The starting design is a 118-residue nanobody modelled against the serine-protein kinase RsbW from Sporomusa.

Target sequence: MVKKQMILKNNLDELEKLSANLEEFFEENDIAPKILFQVNLVLDELVTNIISYAYPDGLVHEMLIEISFADSTINLTVSDDGVAFDPTTIPEPDLNQSAEERELGGLGIYFVRQNMDCMEYQRLDGRNILFLQKVVGS

Starting nanobody: EVQLQASGGGLVQPGGSLRLSCAASGITSRIAYVSWYRQAPGKQREVVATILRGGATNYQDSVEGRFTISRDMAKNTVYLQMNSLKPEDTAVYFCNARISYFSGEEYWGQGTQVTVSS

Structure prediction before any mutation:
Amino acid sequence: MVKKQMILKNNLDELEKLSANLEEFFEENDIAPKILFQVNLVLDELVTNIISYAYPDGLVHEMLIEISFADSTINLTVSDDGVAFDPTTIPEPDLNQSAEERELGGLGIYFVRQNMDCMEYQRLDGRNILFLQKVVGS
Amino acid sequence: EVQLQASGGGLVQPGGSLRLSCAASGITSRIAYVSWYRQAPGKQREVVATILRGGATNYQDSVEGRFTISRDMAKNTVYLQMNSLKPEDTAVYFCNARISYFSGEEYWGQGTQVTVSS
Repeated sequence: MVKKQMILKNNLDELEKLSANLEEFFEENDIAPKILFQVNLVLDELVTNIISYAYPDGLVHEMLIEISFADSTINLTVSDDGVAFDPTTIPEPDLNQSAEERELGGLGIYFVRQNMDCMEYQRLDGRNILFLQKVVGS
Repeated sequence: EVQLQASGGGLVQPGGSLRLSCAASGITSRIAYVSWYRQAPGKQREVVATILRGGATNYQDSVEGRFTISRDMAKNTVYLQMNSLKPEDTAVYFCNARISYFSGEEYWGQGTQVTVSS
């Protein structure tokens, strides 16, 4: 089992640090570039949400991201101490709507669900903890 | 608000090259990622290439190895370098910028025509 922890401040410039760390981790573990992009996209969506909405006080906060790889499975944990928000409660979009109609809210979580095999949320000790899993090779 | 201006289309022979540009203005610091889409006559619009804010890229299988998406942060411009063009690449190309998927906020540029003909 290989693990990496990343601490990101709540600003958008930190996405470059996230991407660089993910690229390094995936290269060290020989994980396919397409999987790297899918995981990067999922984490960008989640981190951007935390930066945009979790901290109404406008102060500097830190998020913890942990990634591990074992048994052909990537495990992700995204943790923040912001306002409570459970993304698993966001309704799925109506896929029968036109492309213009489907551009409305909820599409980000749909992409997370399309790219991850598991997503679980917990609020514990003042922190949002989101657990995600991706089986490599699917 | 973000505004996108796409340009660089034209007529080329098979095997030729073009470089498309997508210049962004407005509150560009909010852009999470930029994609190039294309739409051939009678076909659905499809994503061709994407670049994330952090620099990661992805390509449609049919263009991988031939197309390169890149950006110039100082000019707020995303490029699509298209090499080894084929008649099948003929389409109107659009750039798209997404701000936050949870809000659904996105912006489209106007289309630019790419025609590859022998």

Residues are numbered sequentially along each chain, not by an antibody scheme. The binder sits on a largely helical surface. In its CDR2 loop, Thr50, Leu52, Ala56 and Asn58 gather around target Phe37, while Arg53 rests on target Leu12 and Leu15. In CDR3, Tyr101 meets target Glu45 and Gly108, and Phe102 lies against target Glu45, Asn49, Ile90 and Ile109.

All structures and binding effects here come from computer prediction rather than laboratory measurement. Each mutant is made from, and compared with, the running best, initially the starting design.

## Mutant 1

With Tyr101 to Gly, would you classify binding as increased, decreased or unchanged?

Prediction: Increased. Gly101 gives up tyrosine's packing on target Glu45 and the backbone hydrogen bond with target Gly108, but keeps its backbone bond to Glu45. The pose shifts: binder Arg98 forms a salt bridge with Glu45, Ser100 meets target Thr48, and Phe102 reaches target Phe85. Removing the ring probably lets CDR3 settle better. This mutant becomes the running best.

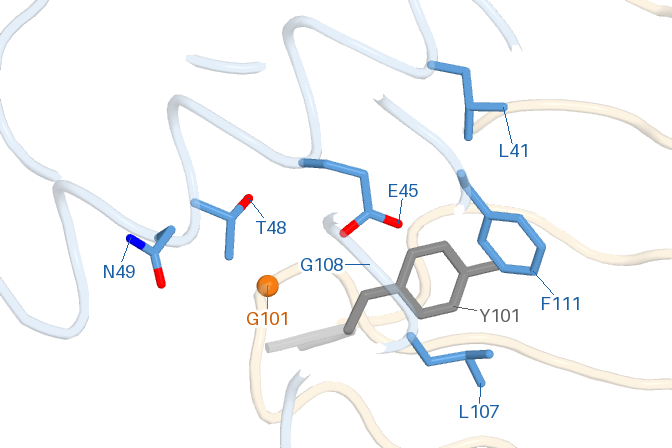
Tyr101 to Gly near target Glu45 and Gly108, with the old side chain gray, the new one orange and target residues blue. Here and below, any dashes link polar atoms that lie close in one sampled model; the text follows the consensus of the predictions, so the two can differ.

## Mutant 2

In what direction, if any, would Asn58 to Ser move binding?

Prediction: Neither way. Serine touches target Phe37 as asparagine does, so the amide seems dispensable. Asn58 stays.

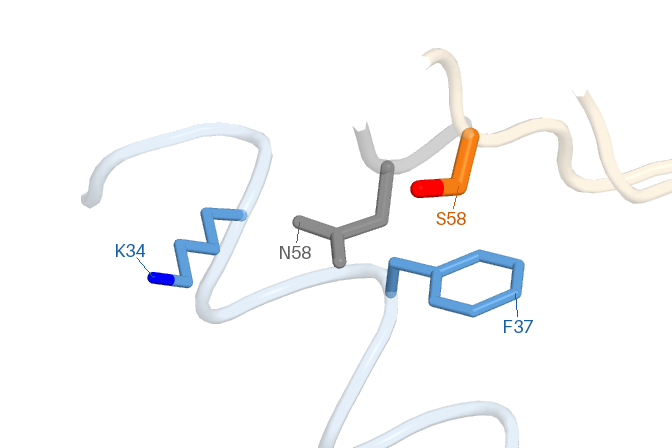
Asn58 to Ser near target Lys34 and Phe37.

## Mutant 3

True or false: Phe102 to Leu changes binding very little?

Prediction: True. Leucine keeps target Asn49, Phe85, Ile90 and Ile109 and the backbone bond with Gly106. It loses target Leu46, Pro87 and Gly108, and binder Arg98 loses its salt bridge. A smaller hydrophobic side chain apparently suffices, though the contacts do not explain why the losses cost so little. Phe102 stays.

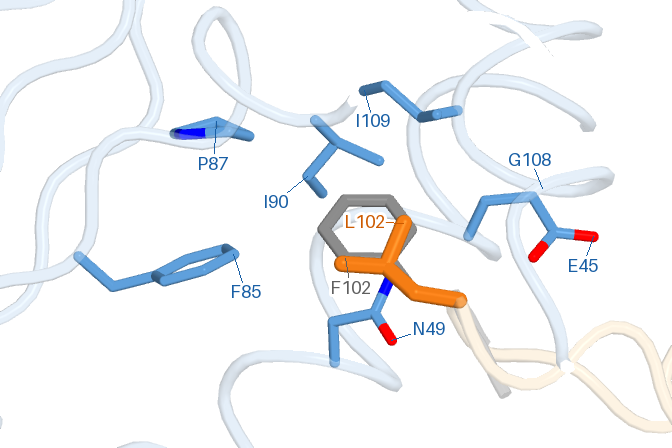
Phe102 to Leu among target Asn49, Phe85, Ile90 and Ile109.

## Mutant 4

Is Leu52 to Val with Ser100 to Asp likely to strengthen binding?

Prediction: No, it probably weakens it greatly. No reliable complex emerges. In the running best, Leu52 covers target Phe37, Asn40 and Leu41, and Ser100 hydrogen-bonds to target Asp44. Valine has less reach, and aspartate may repel Asp44, but either mutation could be responsible. Neither is kept.

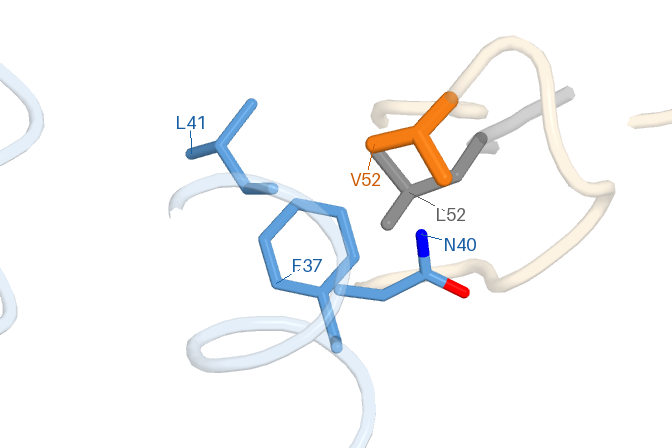
Leu52 to Val near target Phe37, Asn40 and Leu41.

## Mutant 5

Does Thr50 to Leu with Arg98 to Leu weaken or strengthen the association?

Prediction: Weakens it sharply. The model cannot place the binder with confidence. Leu98 cannot replace arginine's salt bridge to target Glu45, and Leu50 may crowd target Phe37, where threonine fits. Their effects cannot be separated, and both are dropped.

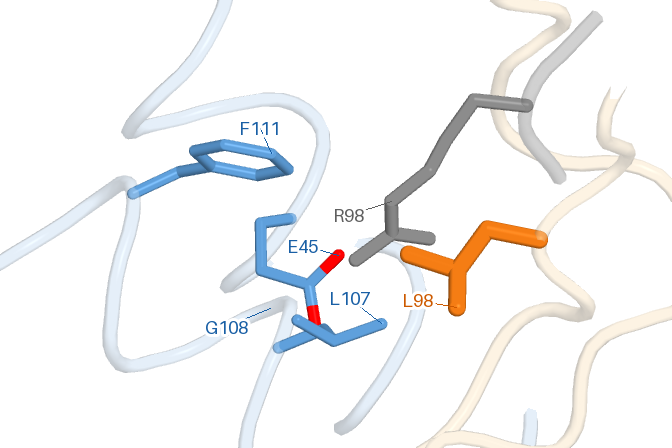
Arg98 to Leu near target Glu45, Leu107 and Phe111.

## Mutant 6

With Leu52 to Tyr, is binding increased, decreased or unchanged?

Prediction: Greatly decreased. This mutation alone leaves the docking uncertain. The patch formed by target Phe37, Asn40 and Leu41 seems to suit leucine's shape better than a long, rigid ring. Leu52 stays.

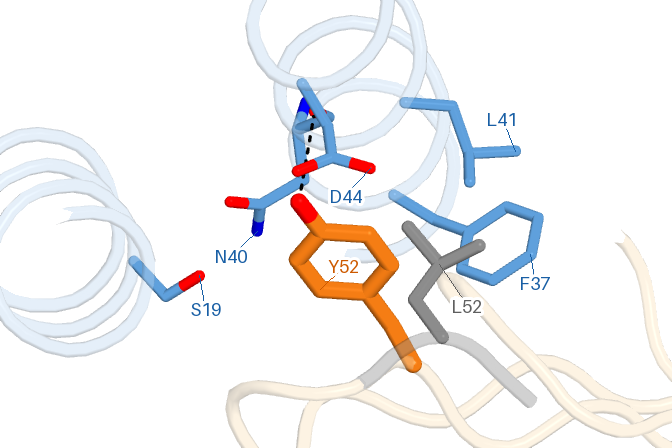
Leu52 to Tyr near target Phe37, Asn40, Leu41 and Asp44.

## Mutant 7

Which way, if any, would Arg98 to Lys with Ser100 to Lys move binding?

Prediction: Steeply downward. No dependable pose is found, although positive charges might seem suited to target Asp44 and Glu45. Lys98 may not reproduce arginine's geometry at Glu45, or Lys100 may be too long for serine's place by Asp44 and Thr48. Neither is kept.

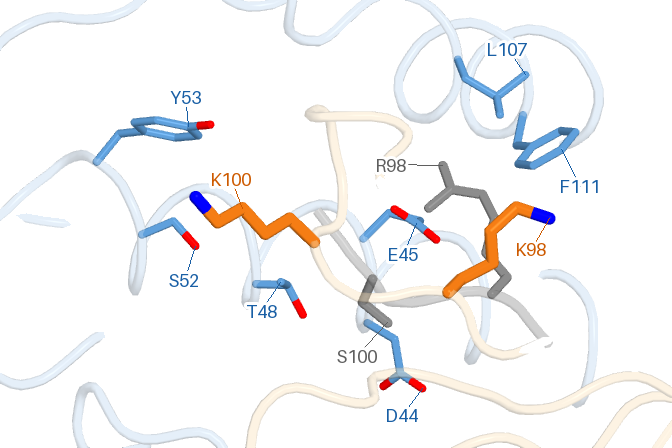
Arg98 to Lys and Ser100 to Lys near target Asp44, Glu45 and Thr48.

## Mutant 8

True or false: Thr57 to Ala with Phe102 to Leu changes binding very little?

Prediction: True. Position 57 only grazes target Phe37 with either side chain. Leu102 still meets target Ile90 and Ile109 and adds Glu45, while losing Leu46, Phe85 and Pro87. The site again seems to accept leucine, but the running best stands.

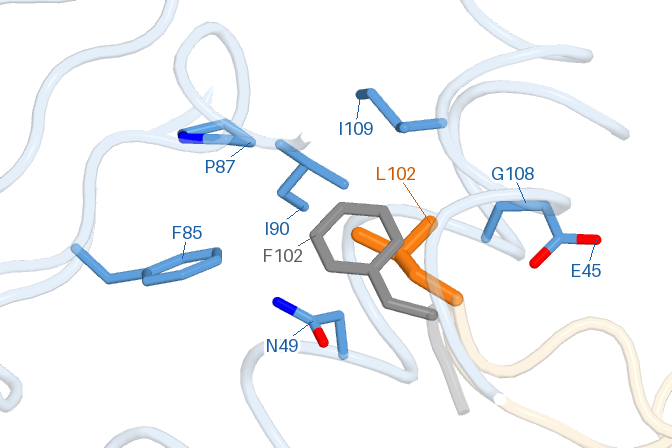
Phe102 to Leu near target Glu45, Asn49, Ile90 and Ile109.

## Mutant 9

Is Asn58 to Asp likely to strengthen binding?

Prediction: No, probably neutral. Aspartate keeps the contact with target Phe37 and adds a salt bridge to target Lys34. The cost of drawing charges away from water may offset that attraction. Asn58 stays.

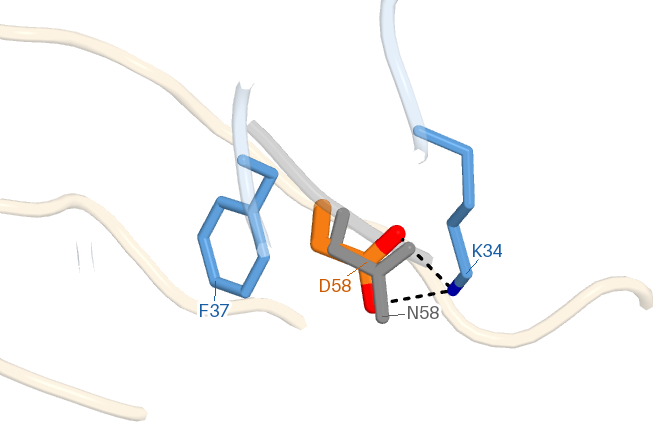
Asn58 to Asp near target Lys34 and Phe37.

## Mutant 10

Does Leu52 to Ile with Ser103 to Leu weaken or strengthen the association?

Prediction: Weakens it. The binder's placement becomes uncertain. Isoleucine branches closer to the backbone than leucine and may fit target Phe37, Asn40 and Leu41 poorly. Leu103 adds bulk where serine merely brushes target Tyr53, Leu104 and Gly105. Either could matter, and both are dropped.

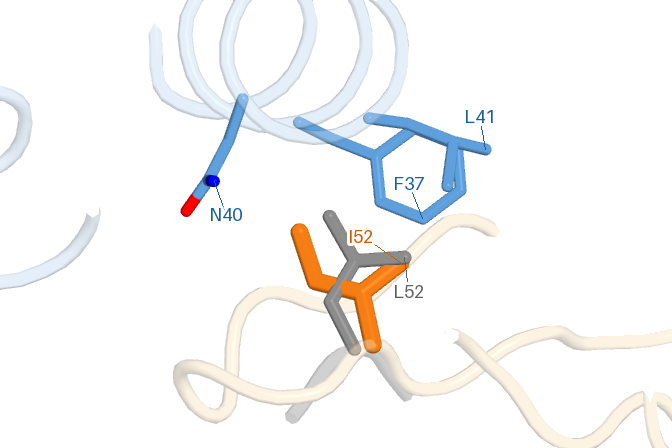
Leu52 to Ile near target Phe37, Asn40 and Leu41.

## Mutant 11

With Gly101 to Ser, is binding increased, decreased or unchanged?

Prediction: Decreased. Serine touches and hydrogen-bonds to target Glu45 and restores the backbone bond with target Gly108. Binder Tyr33 also bonds to Glu45, and Arg53 engages target Leu12 and Asp13, but the Arg98 salt bridge disappears. Tyr101 also lacks that bridge, suggesting that a side chain here disturbs the arrangement around Glu45. Gly101 stays.

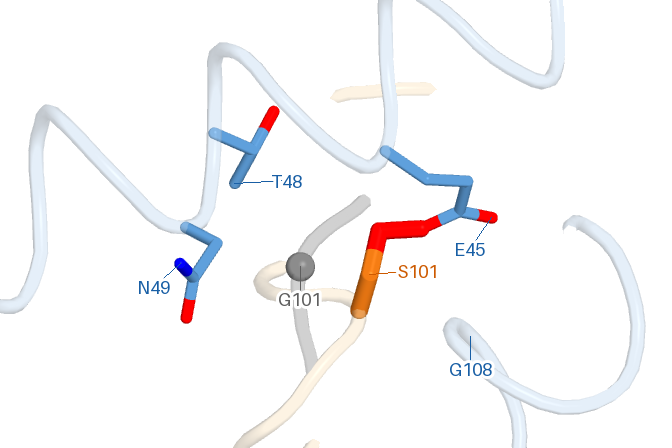
Gly101 to Ser near target Glu45 and Gly108.

## Mutant 12

In what direction, if any, would Ser100 to Arg move binding?

Prediction: Downward. No convincing pose results. Arginine could in principle pair with target Asp44, but serine's place between Asp44 and Thr48 is probably too cramped for it. Ser100 stays.

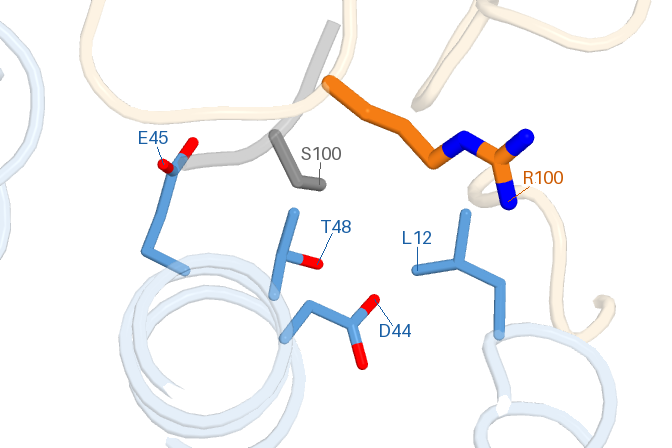
Ser100 to Arg near target Asp44, Glu45 and Thr48.

## Mutant 13

True or false: Gly54 to Glu changes binding very little?

Prediction: False; binding deteriorates badly. Glycine scarcely contacts target Ser19, yet replacing it leaves no trustworthy complex. Glutamate may bring unwelcome bulk and charge near target Asp44, or strain a turn that needs glycine. Gly54 stays.

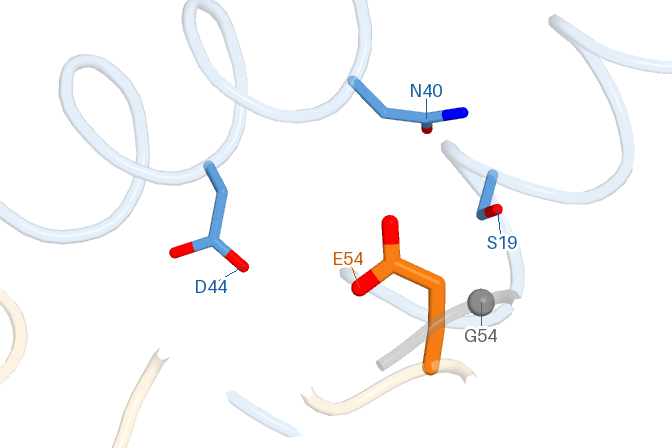
Gly54 to Glu near target Ser19, Asn40 and Asp44.

## Mutant 14

Is Leu52 to Tyr with Ser103 to Val likely to strengthen binding?

Prediction: No, it probably weakens it severely. The docking is again unresolved. Tyr52 alone does as badly, presumably by misfitting the patch at target Phe37, so little can be learned about Val103, which replaces a light contact near target Gly105. Neither is kept.

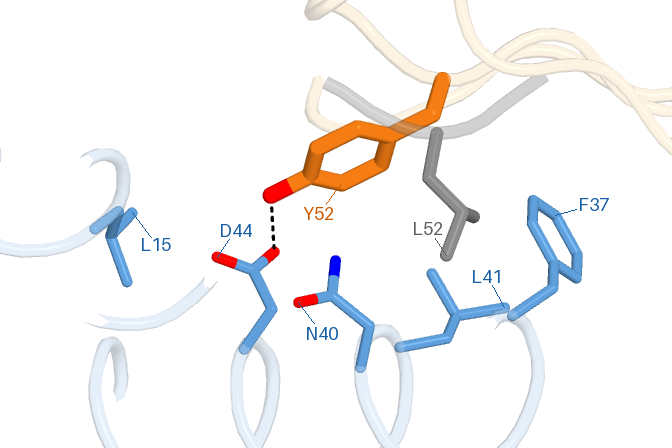
Leu52 to Tyr near target Leu15, Phe37, Asn40 and Leu41.

## Mutant 15

Does Ala56 to Val with Asn58 to Asp weaken or strengthen the association?

Prediction: Strengthens it. Valine keeps alanine's contact with target Phe37 and extends to target Leu36, while Asp58 pairs with target Lys34. Since Asp58 alone is neutral, valine's added hydrophobic surface is the likelier cause, though the mutations may cooperate. Both enter the running best.

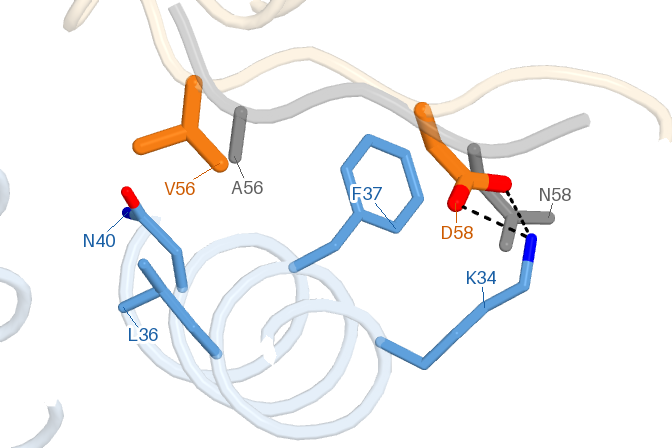
Ala56 to Val and Asn58 to Asp near target Lys34, Leu36 and Phe37.

## Mutant 16

With Leu52 to Val and Ser100 to Pro, is binding increased, decreased or unchanged?

Prediction: Decreased. Val52 holds target Phe37 but loses Asn40 and Leu41. Pro100 rests on target Glu45 and Thr48, without serine's bond to Asp44. Binder Tyr33, Ser103 and Trp108 gain contacts with target Glu45, Tyr53 and Ala99, respectively. Poorer packing at 52 or a stiffer CDR3 may outweigh those gains. Both mutations are dropped.

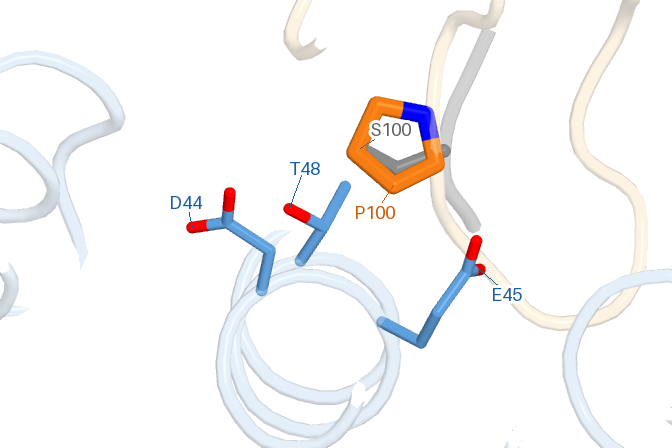
Ser100 to Pro near target Asp44, Glu45 and Thr48.

## Mutant 17

Which way, if any, would Ser103 to Thr move binding?

Prediction: It stays put. Both side chains only skim target Leu104 and Gly105, so the added methyl group seems to find little to do. Ser103 stays.

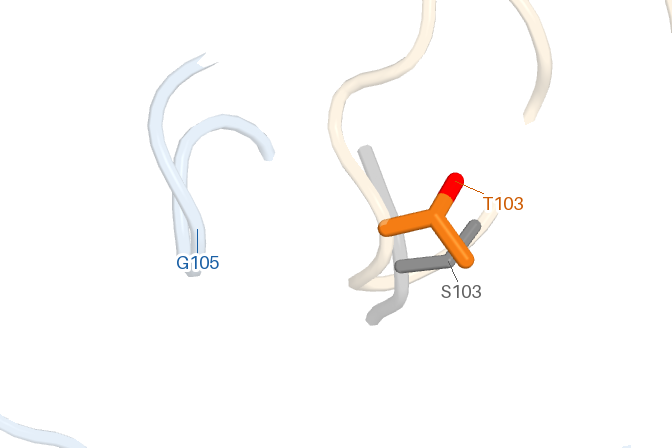
Ser103 to Thr near target Gly105.

## Mutant 18

True or false: Ser100 to Gly changes binding very little?

Prediction: False; binding improves greatly. Glycine loses the hydrogen bond to target Asp44 and only brushes Glu45 and Thr48. Binder Arg53 gives up a salt bridge with Asp44 but bonds to the backbone of target Leu12. Binder Tyr33 bonds to Glu45, and framework Arg45 pairs with target Glu100. Less bulk and more flexibility probably let the whole binder seat better. Gly100 is kept.

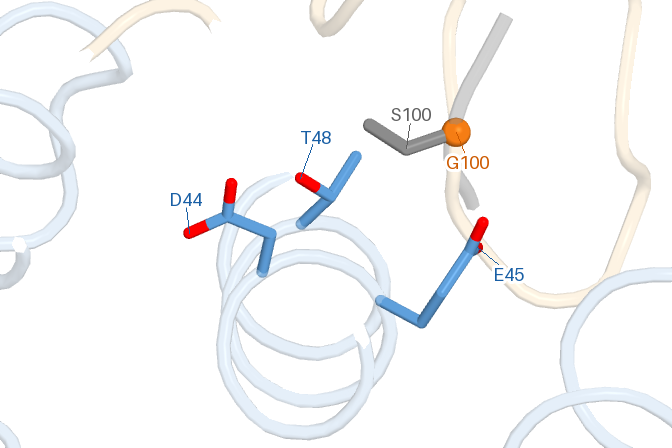
Ser100 to Gly near target Asp44, Glu45 and Thr48.

## The overall best

Mutant 18 is the best design, carrying Ala56 to Val, Asn58 to Asp, Ser100 to Gly and Tyr101 to Gly. It is predicted to bind far better than the starting design, with moderate confidence in the modelled interface.

Final sequence: EVQLQASGGGLVQPGGSLRLSCAASGITSRIAYVSWYRQAPGKQREVVATILRGGVTDYQDSVEGRFTISRDMAKNTVYLQMNSLKPEDTAVYFCNARIGGFSGEEYWGQGTQVTVSS

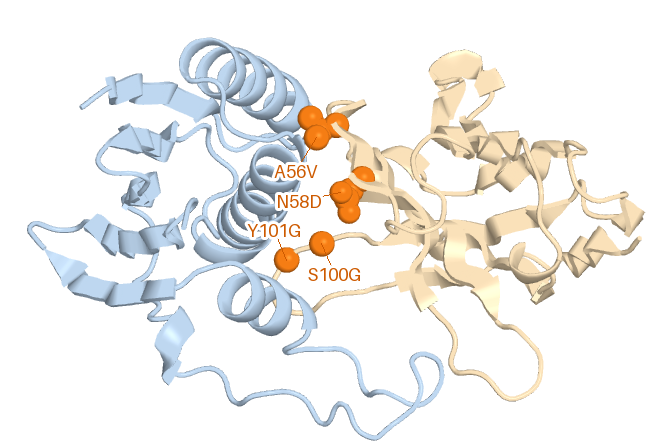
The whole final complex, with the target pale blue, the binder pale orange and side chains that differ from the start as orange spheres.

## What this target wants

Around target Leu36, Phe37 and Leu41, the predictions favor modest, well-shaped side chains: binder Thr50, Leu52 and Val56. Asp58 complements target Lys34, although asparagine and serine do about as well when position 56 is alanine.

Beside target Asp44, Glu45 and Thr48, they favor glycine at binder positions 100 and 101, with Arg98 and Tyr33 supplying polar partners for Glu45. Position 102 suits a hydrophobic side chain against target Ile90 and Ile109, either phenylalanine or leucine. Binder Arg53 links to target Leu12 and Asp13, while positions 57 and 103 tolerate small changes.

The predictions argue against replacing Leu52, especially with tyrosine, against glutamate at 54, and against bulky or charged side chains at 100. An extra hydrogen bond or salt bridge does not by itself ensure better predicted binding; room for CDR3 to settle appears to matter more.